The target is a head decoration protein from Vallitalea, possibly a single domain of the full protein. The site in question combines strands, which make up its middle and one end, with several neighbouring loops. It offers a mixture of hydrophobic side chains, charged groups and exposed backbone.

Target sequence: MINLHNTIGEFVPDKLIADTQIPIRLEGIVLEKGQSVLKRGTLLGRKESDGLYKIVNKASSDGSQKPICVLTDDVDTGDDSAVKDVRTTAYLSGVFNQNALIIEGNGEPVDFKEELRDRSIYLENTK

The starting design is a 64-residue minibinder, with two helices joined by a loop.

Starting sequence: QYLSEEERRQIRLARIDIAEYKQRNRNLIQMMERGEDDEEFLMEKYQKNLGRIRQFERFIRERQ

Predicted structure:
């Protein structure tokens, strides 16, 4: 009867938002092309050189190694043949389930807990 | 009233999602009022969020 699968564009309750009592704030951002499908809940950093947003990877050195916001929706940024960067929205603040956040490379989203708290992005471990 | 634990959890999650999409839409209206981004882009996001709210409201109703 109930068939709840995570599918891009389908109604599926998720666990990203842990609490709605703290106000969220949105910002319009531009994701760099060629990052494939970035899922809702991806931690994003901004490149210093051009201001484009990328999935956080601790090994990066272009500024995107530091998270500053959380992606609101699944976005297909394309593959190696992509020609356009993609406009979307991101959360600048809120309370998120750390288990629903996503980074690339080594480490875990919880490693950024203190840094994110300084930006009013709070992590909880919700079930 | 004979909902399983999982069904009750899914309804709770859907209510959180509805609240969040409503908050997103309040943000989008404020952004349009302040001219912070392209109005057509913001309106498209707003309309998609309304659709998602309706989907989650239906999800809850169907589980009465």
């Amino acid at each position: 009867m109930i068939n709840l699968h995570n599918t891009i564009g389908e109604f599926v309750p998720d666990k990203l938002i842990a609490d709605t009592q703290i106000p969220i704030r949105l910002e319009g951002i531009v994701l760099e092309k060629g990052q494939s499908v970035l899922k809702r809940g991806t931690l994003l950093g901004r490149k210093e050189s051009d201001g484009l947003y990328k999935i956080v990877n601790k090994a990066s050195s272009d500024g995107s190694q530091k998270p500053i916001c959380v992606l609101t929706d699944d976005v297909d940024t394309g593959d190696d043949s992509a020609v356009k960067d993609v406009r979307t929205t991101a959360y600048l603040s809120g309370v998120f389930n750390q288990n629903a956040l996503i980074i690339e490379g080594n480490g875990e989203p919880v490693d950024f807990k203190e840094e994110l708290r300084d930006r009013s992005i709070y992590l909880e471990n919700t079930k | 009233q004979y909902l399983s634990e999982e069904e009750r959890r899914q309804i709770r999650l859907a209510r959180i999602d509805i609240a969040e999409y409503k908050q997103r839409n309040r943000n989008l209206i404020q952004m349009m009022e302040r001219g912070e981004d392209d109005e057509e882009f913001l309106m498209e996001k707003y309309q998609k969020n309304l659709g998602r709210i309706r989907q989650f409201e239906r999800f809850i109703r169907e589980r009465q």

The binder's first helix runs from the target's Pro13 loop to the strand carrying Leu26. Its second helix faces the target's Arg87 to Thr89 at one end and Phe11 at the other.

All structures and outcomes here come from a structural model, so they are plausible predictions that no experiment has checked. Each trial makes one edit to the working design, meaning the best binder so far, and is compared with it.

## Trial 1: p.Met31Asn

The binder's Met31, late in the first helix, rests against the target's Glu27. With asparagine in its place, predicted binding is weaker, and methionine stays.

Asn31 hydrogen bonds to the backbone of the target's Leu26 but gives up the Glu27 packing. Elsewhere, the binder's Arg24 gains hydrogen bonds, while its Lys45 loses a salt bridge to the target's Asp73. The new polar contacts apparently do not repay what is lost.

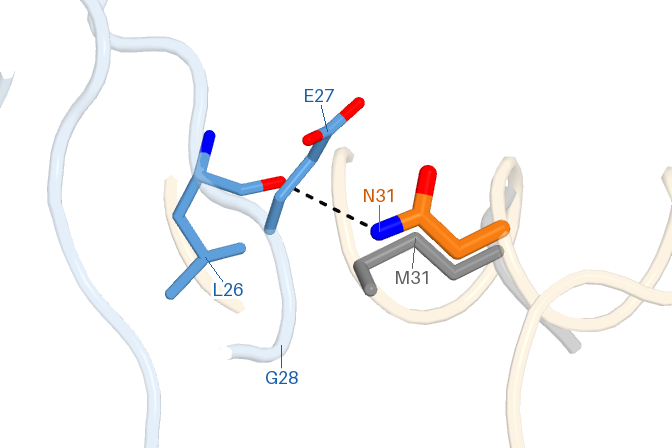
The p.Met31Asn edit beside target Leu26, Glu27 and Gly28, with the old side chain in gray, the new one in orange and target residues in blue. These views use one predicted model apiece and draw its polar contacts as dashes; some don't hold up in repeat predictions, and the text doesn't count them.

## Trial 2: p.Gln10Ile

Near the start of the first helix, the binder's Gln10 only grazes the target's Pro13. Isoleucine leaves predicted binding about the same and is not kept.

Ile10 does settle against the proline, but the binder's Phe56 loses touch with the target's Val12. One small hydrophobic contact may simply be replacing another.

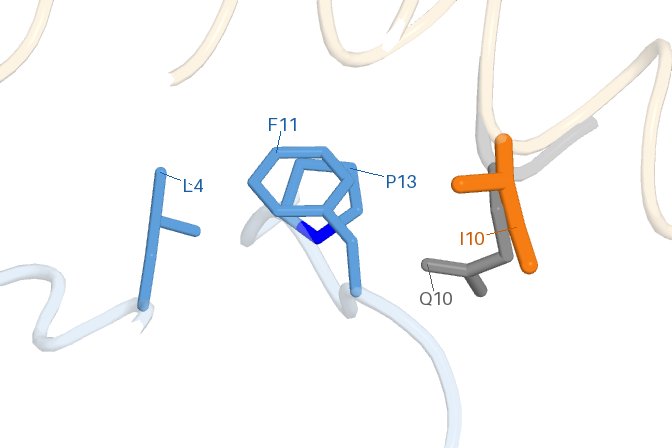
The p.Gln10Ile edit with target Leu4, Phe11 and Pro13.

## Trial 3: p.Phe56Glu

The binder's Phe56, in the second helix, covers the target's Phe11, Val12 and Pro13. Swapping its ring for a charged glutamate makes little difference in silico, so the working design is unchanged.

Glu56 retains only the Phe11 contact. The ring seems to contribute less than its position suggests, perhaps because the binder's Phe59 covers much of the same patch.

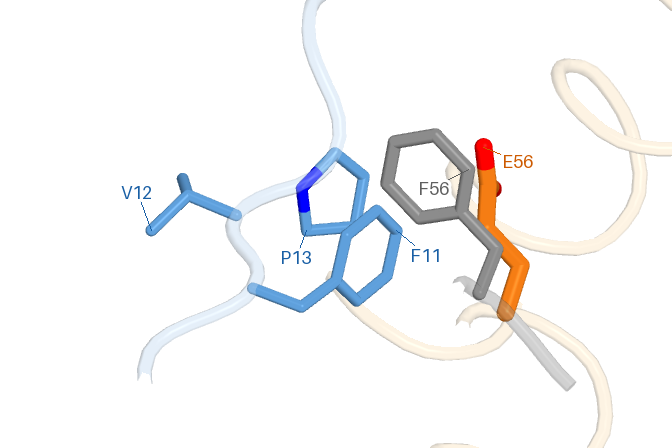
The p.Phe56Glu edit with target Phe11, Val12 and Pro13.

## Trial 4: p.Glu20Gly

In the middle of the first helix, the binder's Glu20 lies against the target's Ile17 and Tyr91, hydrogen bonds to that tyrosine and forms a salt bridge with Arg40. Replacing it with glycine brings no clear predicted gain or loss, and glutamate remains.

Gly20 merely brushes the target's Ile17, Thr20 and Ile24. The contacts do not explain this tolerance, although a charged group pays to shed water on binding, which can cancel much of what it earns.

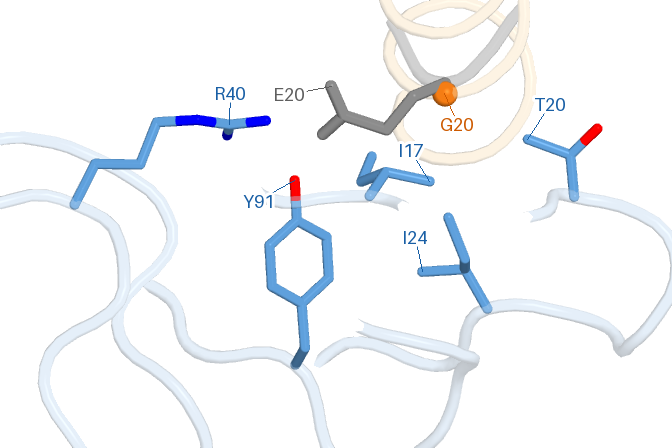
The p.Glu20Gly edit with target Ile17, Thr20, Ile24, Arg40 and Tyr91.

## Trial 5: p.Ala19Val

Next door, the binder's Ala19 touches the target's Thr20. The valine variant outperforms the working design in silico and takes its place.

Val19 has the same partner. Its branched side chain probably covers more of the threonine, whose methyl group suits a small hydrophobic neighbour.

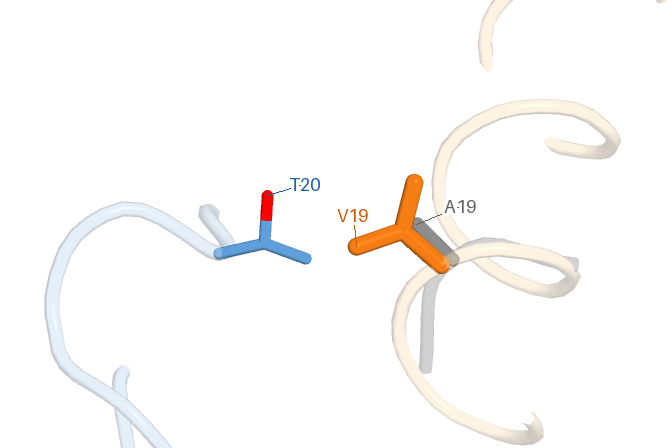
The p.Ala19Val edit with target Thr20.

## Trial 6: p.Gln55Tyr

The binder's Gln55 leans on the target's Phe11 from the second helix. With tyrosine here, predicted binding is essentially unchanged, and the edit is set aside.

Tyr55 contacts both Glu10 and Phe11 on the target and hydrogen bonds to the Phe11 backbone. This loop may be too exposed for the extra contacts to add much.

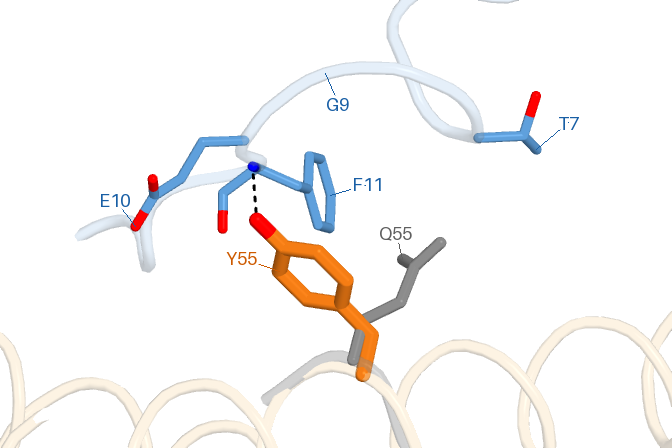
The p.Gln55Tyr edit with target Thr7, Gly9, Glu10 and Phe11.

## Trial 7: p.Gln23Ile

The binder's Gln23, in the first helix, sits against the target's Ile24 and hydrogen bonds to its backbone. Isoleucine is predicted to destabilize the complex, so glutamine stays.

Ile23 keeps the packing but has no polar group for the hydrogen bond. Nearby, the binder's Arg24 and Asn27 lose their packing against the target's Ile24 and Arg25, respectively. The amide probably helps seat this stretch of helix against the target's backbone.

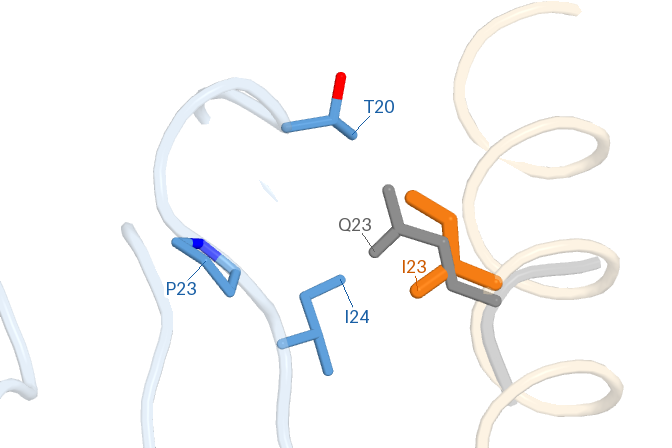
The p.Gln23Ile edit with target Thr20, Pro23 and Ile24.

## Trial 8: p.Leu13Asn

In the working design, the binder's Leu13 reaches from the first helix to the target's Pro13. Changing it to asparagine gives a predicted gain, and the edit is carried forward alongside Val19.

Asn13 makes only glancing contact with the target's Pro13, Asp14 and Lys15, and the binder's Arg9 no longer sits near the like-charged Lys15. A smaller, polar side chain may suit this charged loop, though the contacts alone do not settle the reason.

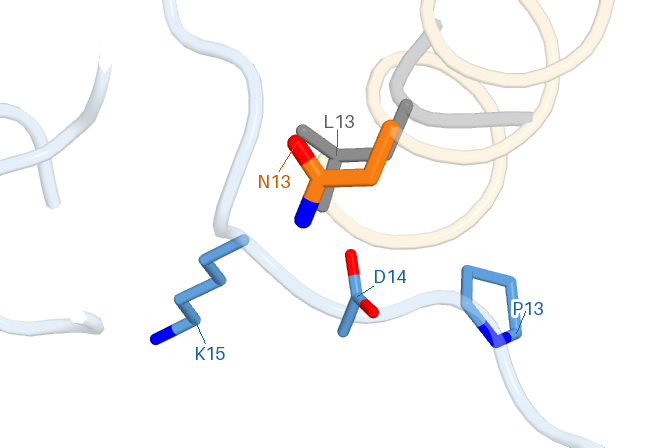
The p.Leu13Asn edit with target Pro13, Asp14 and Lys15.

## Trial 9: p.Ile16Leu

One helical turn along, the binder's Ile16 meets the target's Ile17. Leucine performs about equally in silico and is not adopted.

Leu16 holds the same hydrophobic contact, as might be expected of a side chain of equal size. The binder's Arg9 moves back toward the target's Lys15 without an evident penalty.

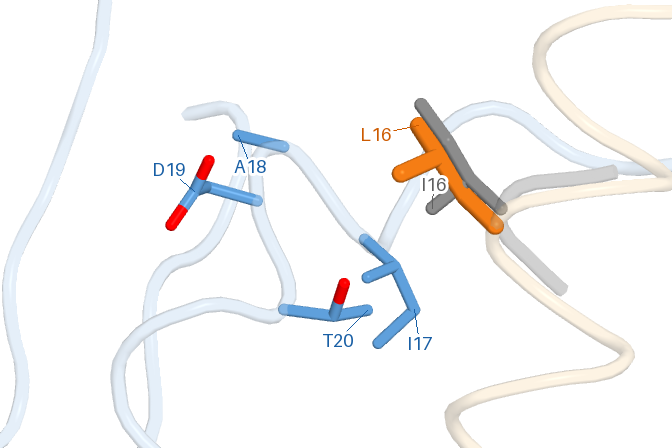
The p.Ile16Leu edit with target Ile17, Ala18, Asp19 and Thr20.

## Trial 10: p.Phe41Val

Early in the second helix, the binder's Phe41 lies across the target's Arg87, Thr88 and Thr89. With valine, predicted binding is far weaker, and phenylalanine is retained.

Val41 makes no lasting contact with the target, and the whole binder shifts. Its Ala14 leaves the target's Pro13, while its Gln55 and Phe56 pick up the target's Ile8. The broad ring likely anchors the binder on a strand that valine is too short to reach.

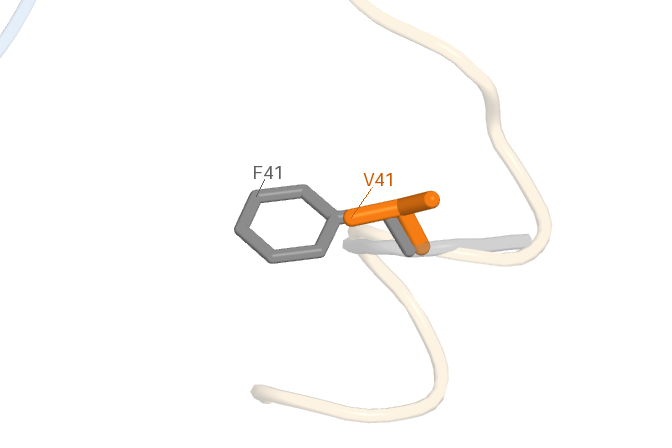
The p.Phe41Val edit, with the old binder laid onto the new pose and no target residue near enough to draw.

## Trial 11: p.Arg34Leu

The binder's Arg34, at the end of the first helix, has no consistent partner on the target. Leucine has no appreciable effect on predicted binding, and arginine stays.

Leu34 finds no partner either, which suggests that this position lies outside the interface.

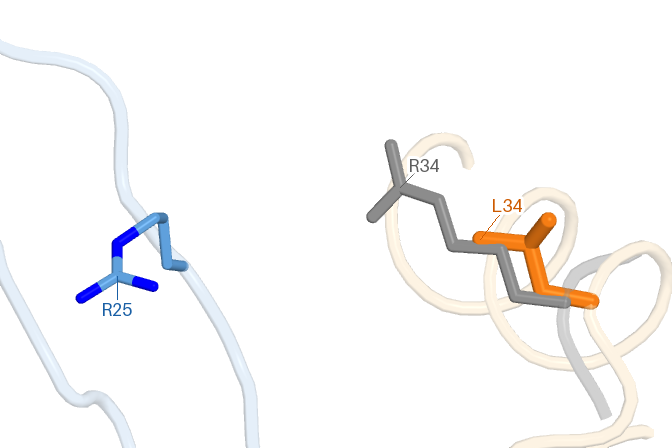
The p.Arg34Leu edit with target Arg25.

## Trial 12: p.Ile16Trp

This edit returns to the binder's Ile16, which contacts the target's Ile17, and substitutes tryptophan. The variant underperforms in silico and is dropped.

Trp16 spreads over the target's Lys15 and Ile17 through Thr20, and hydrogen bonds to the Ile17 backbone. Farther along the helix, however, the binder's Glu20 and Arg24 lose the target's Ile24, and its Met31 loses Glu27. Since leucine is tolerated, the likely problem is bulk: the large ring may nudge the helix out of its seat.

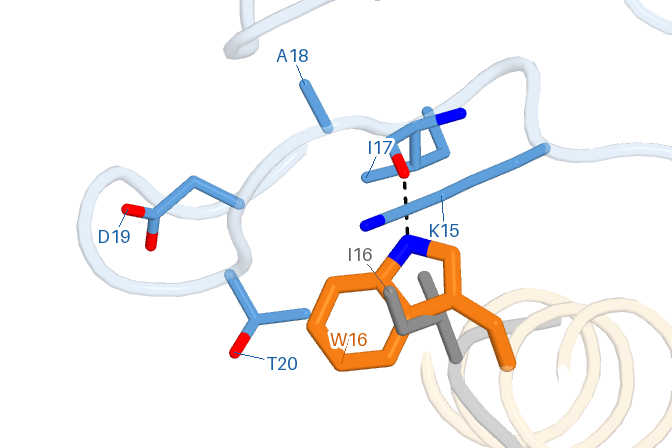
The p.Ile16Trp edit with target Lys15, Ile17, Ala18, Asp19 and Thr20.

## Trial 13: p.Phe56Met

The binder's Phe56 now touches the target's Phe11 and Pro13. Methionine leaves predicted binding level, so the working design stands.

Like glutamate before it, Met56 contacts only Phe11. Covering the proline from this position appears to be optional.

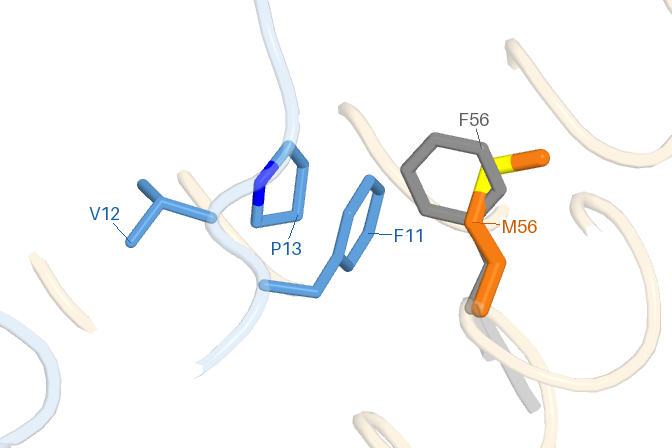
The p.Phe56Met edit with target Phe11, Val12 and Pro13.

## Trial 14: p.Phe56Tyr

Tyrosine adds a hydroxyl to the same binder ring, which rests on the target's Phe11 and Pro13. The predicted effect is negligible, and phenylalanine remains.

Tyr56 preserves both contacts, and its hydroxyl gains no hydrogen bond to the target. The binder's Glu20 loses its salt bridge to the target's Arg40, which agrees with the earlier sign that this pairing is dispensable.

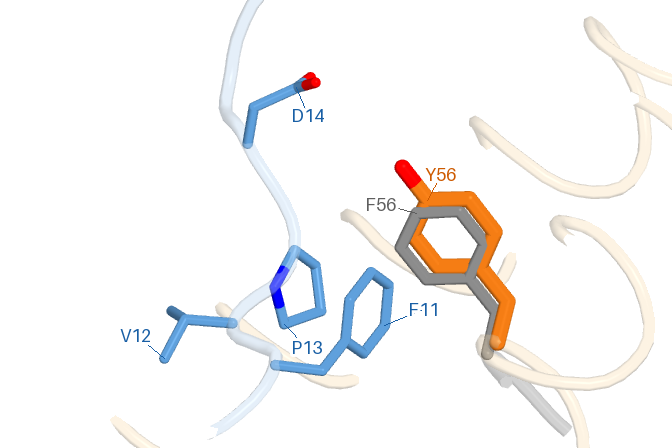
The p.Phe56Tyr edit with target Phe11, Val12, Pro13 and Asp14.

## Trial 15: p.Lys45Arg

The binder's Lys45, in the second helix, forms a salt bridge with the target's Asp73. Arginine is predicted to bind about as well and is not taken forward.

Arg45 keeps the bridge and also packs against and hydrogen bonds to the target's Thr89. The positive charge common to both residues may be what matters, with the additions worth little.

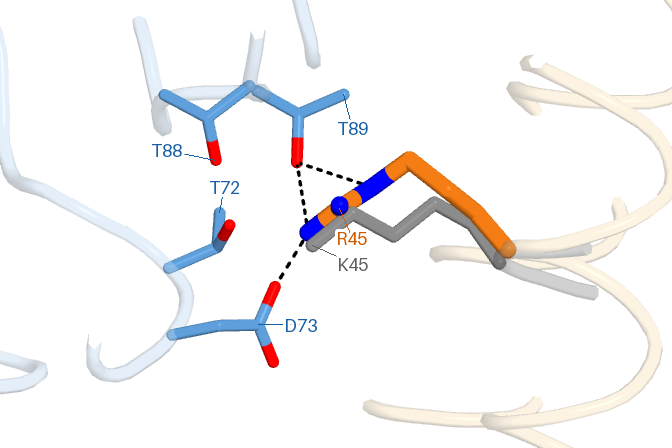
The p.Lys45Arg edit with target Thr72, Asp73, Thr88 and Thr89.

## Trial 16: p.Asp37Gly

In the loop between the helices, the binder's Asp37 makes a salt bridge with the target's Arg87. Glycine brings a predicted loss, so aspartate stays.

Gly37 has no stable target contact. The binder's Asp38 moves against Arg87, but through packing rather than a salt bridge. Losing the charge pair is the probable cause, and glycine may also loosen the loop leading to the binder's Phe41.

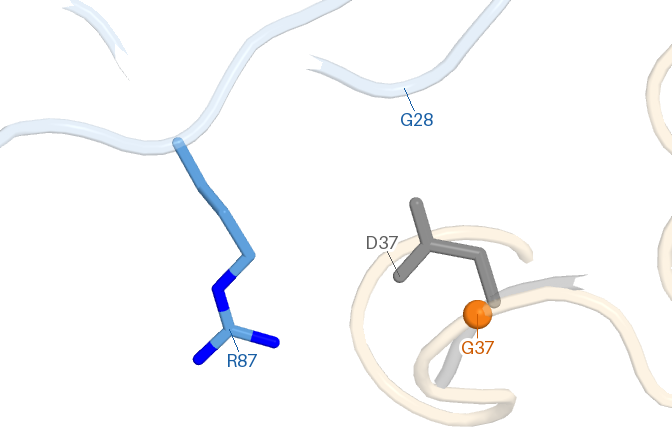
The p.Asp37Gly edit with target Gly28 and Arg87.

## Trial 17: p.Asp17Gln

The binder's Asp17, in the first helix, sits close to the target's Asp14, another negative charge. With glutamine, predicted binding is stronger, and the edit joins the working design.

Gln17 hydrogen bonds to both the side chain and backbone of the target's Asp14 and packs against Pro13. Farther along, the binder's Gln23 picks up the target's Pro23, and its Arg24 hydrogen bonds to Tyr91. The neutral amide probably helps by turning a repulsion into an attraction.

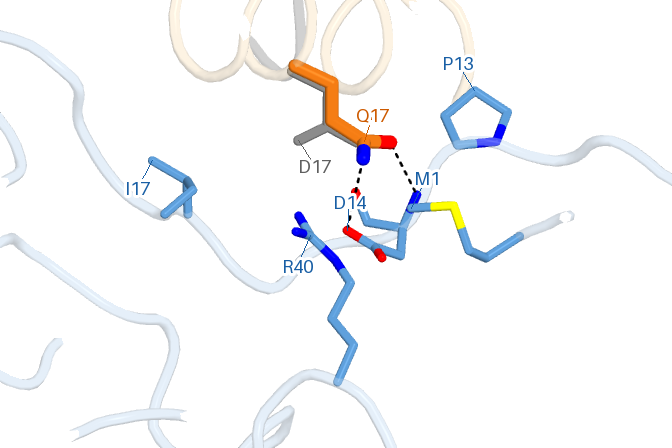
The p.Asp17Gln edit with target Met1, Pro13, Asp14, Ile17 and Arg40.

## Trial 18: p.Gln55Met

Here methionine replaces the binder's Gln55, which rests on the target's Phe11. Predicted binding holds steady, and glutamine is kept.

Met55 maintains that contact. The binder's Arg52 gains a salt bridge to the target's Asp73, while its Phe56 loses Phe11. As with tyrosine, a more hydrophobic side chain seems to offer no advantage here.

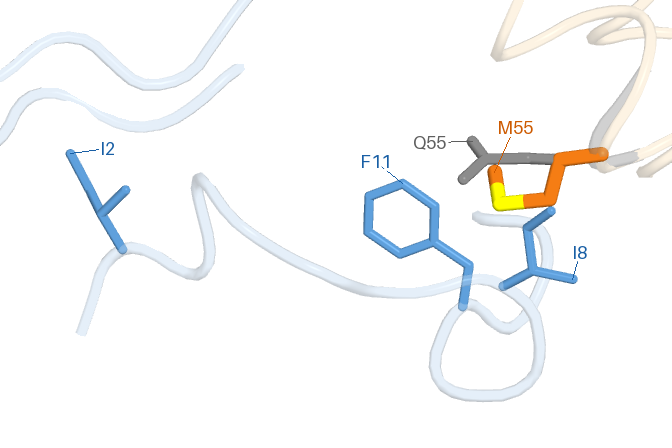
The p.Gln55Met edit with target Ile2, Ile8 and Phe11.

## What this target wants

The best design overall carries p.Leu13Asn, p.Asp17Gln and p.Ala19Val. It far outperforms the starting design in silico, and its interface is modelled with confidence.

Final sequence: QYLSEEERRQIRNARIQIVEYKQRNRNLIQMMERGEDDEEFLMEKYQKNLGRIRQFERFIRERQ

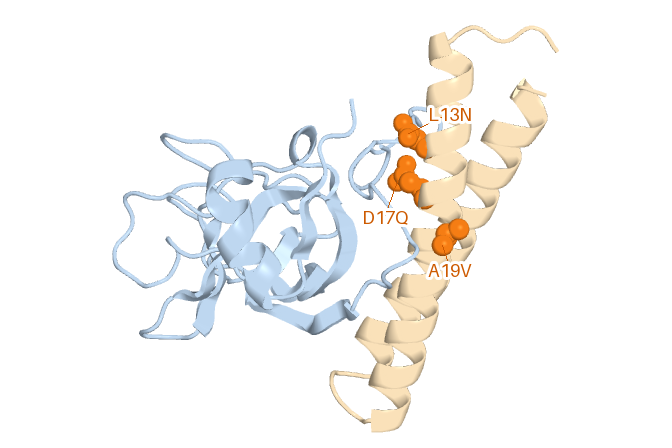
The final complex, with the target in pale blue, the binder in pale orange and the side chains that differ from the start as orange spheres.

The predictions favor a large aromatic residue at binder position 41, lying across the target's Arg87 to Thr89, and an acidic residue at 37 to pair with Arg87. Along the first helix, they favor glutamine at 23 for the backbone of the target's Ile24, and methionine at 31 against Glu27. The binder's Arg24 and Asn27 also make polar contacts in this region, but their importance is untested.

Facing the target's loop from Pro13 to Thr20, the preference is for neutral amides at binder positions 13 and 17, with modest hydrophobic side chains at 16 and 19. Either lysine or arginine serves at 45, opposite the target's Asp73. Binder positions 10, 20, 34, 55 and 56 tolerate the substitutions tried without a predicted gain.

The predictions argue against placing a negative charge beside the target's Asp14, crowding binder position 16, shrinking the ring at 41, or removing the polar groups at 23 and 37. Extra contacts alone are a poor guide, since a side chain that touches more of this target can leave predicted binding unchanged or weaker.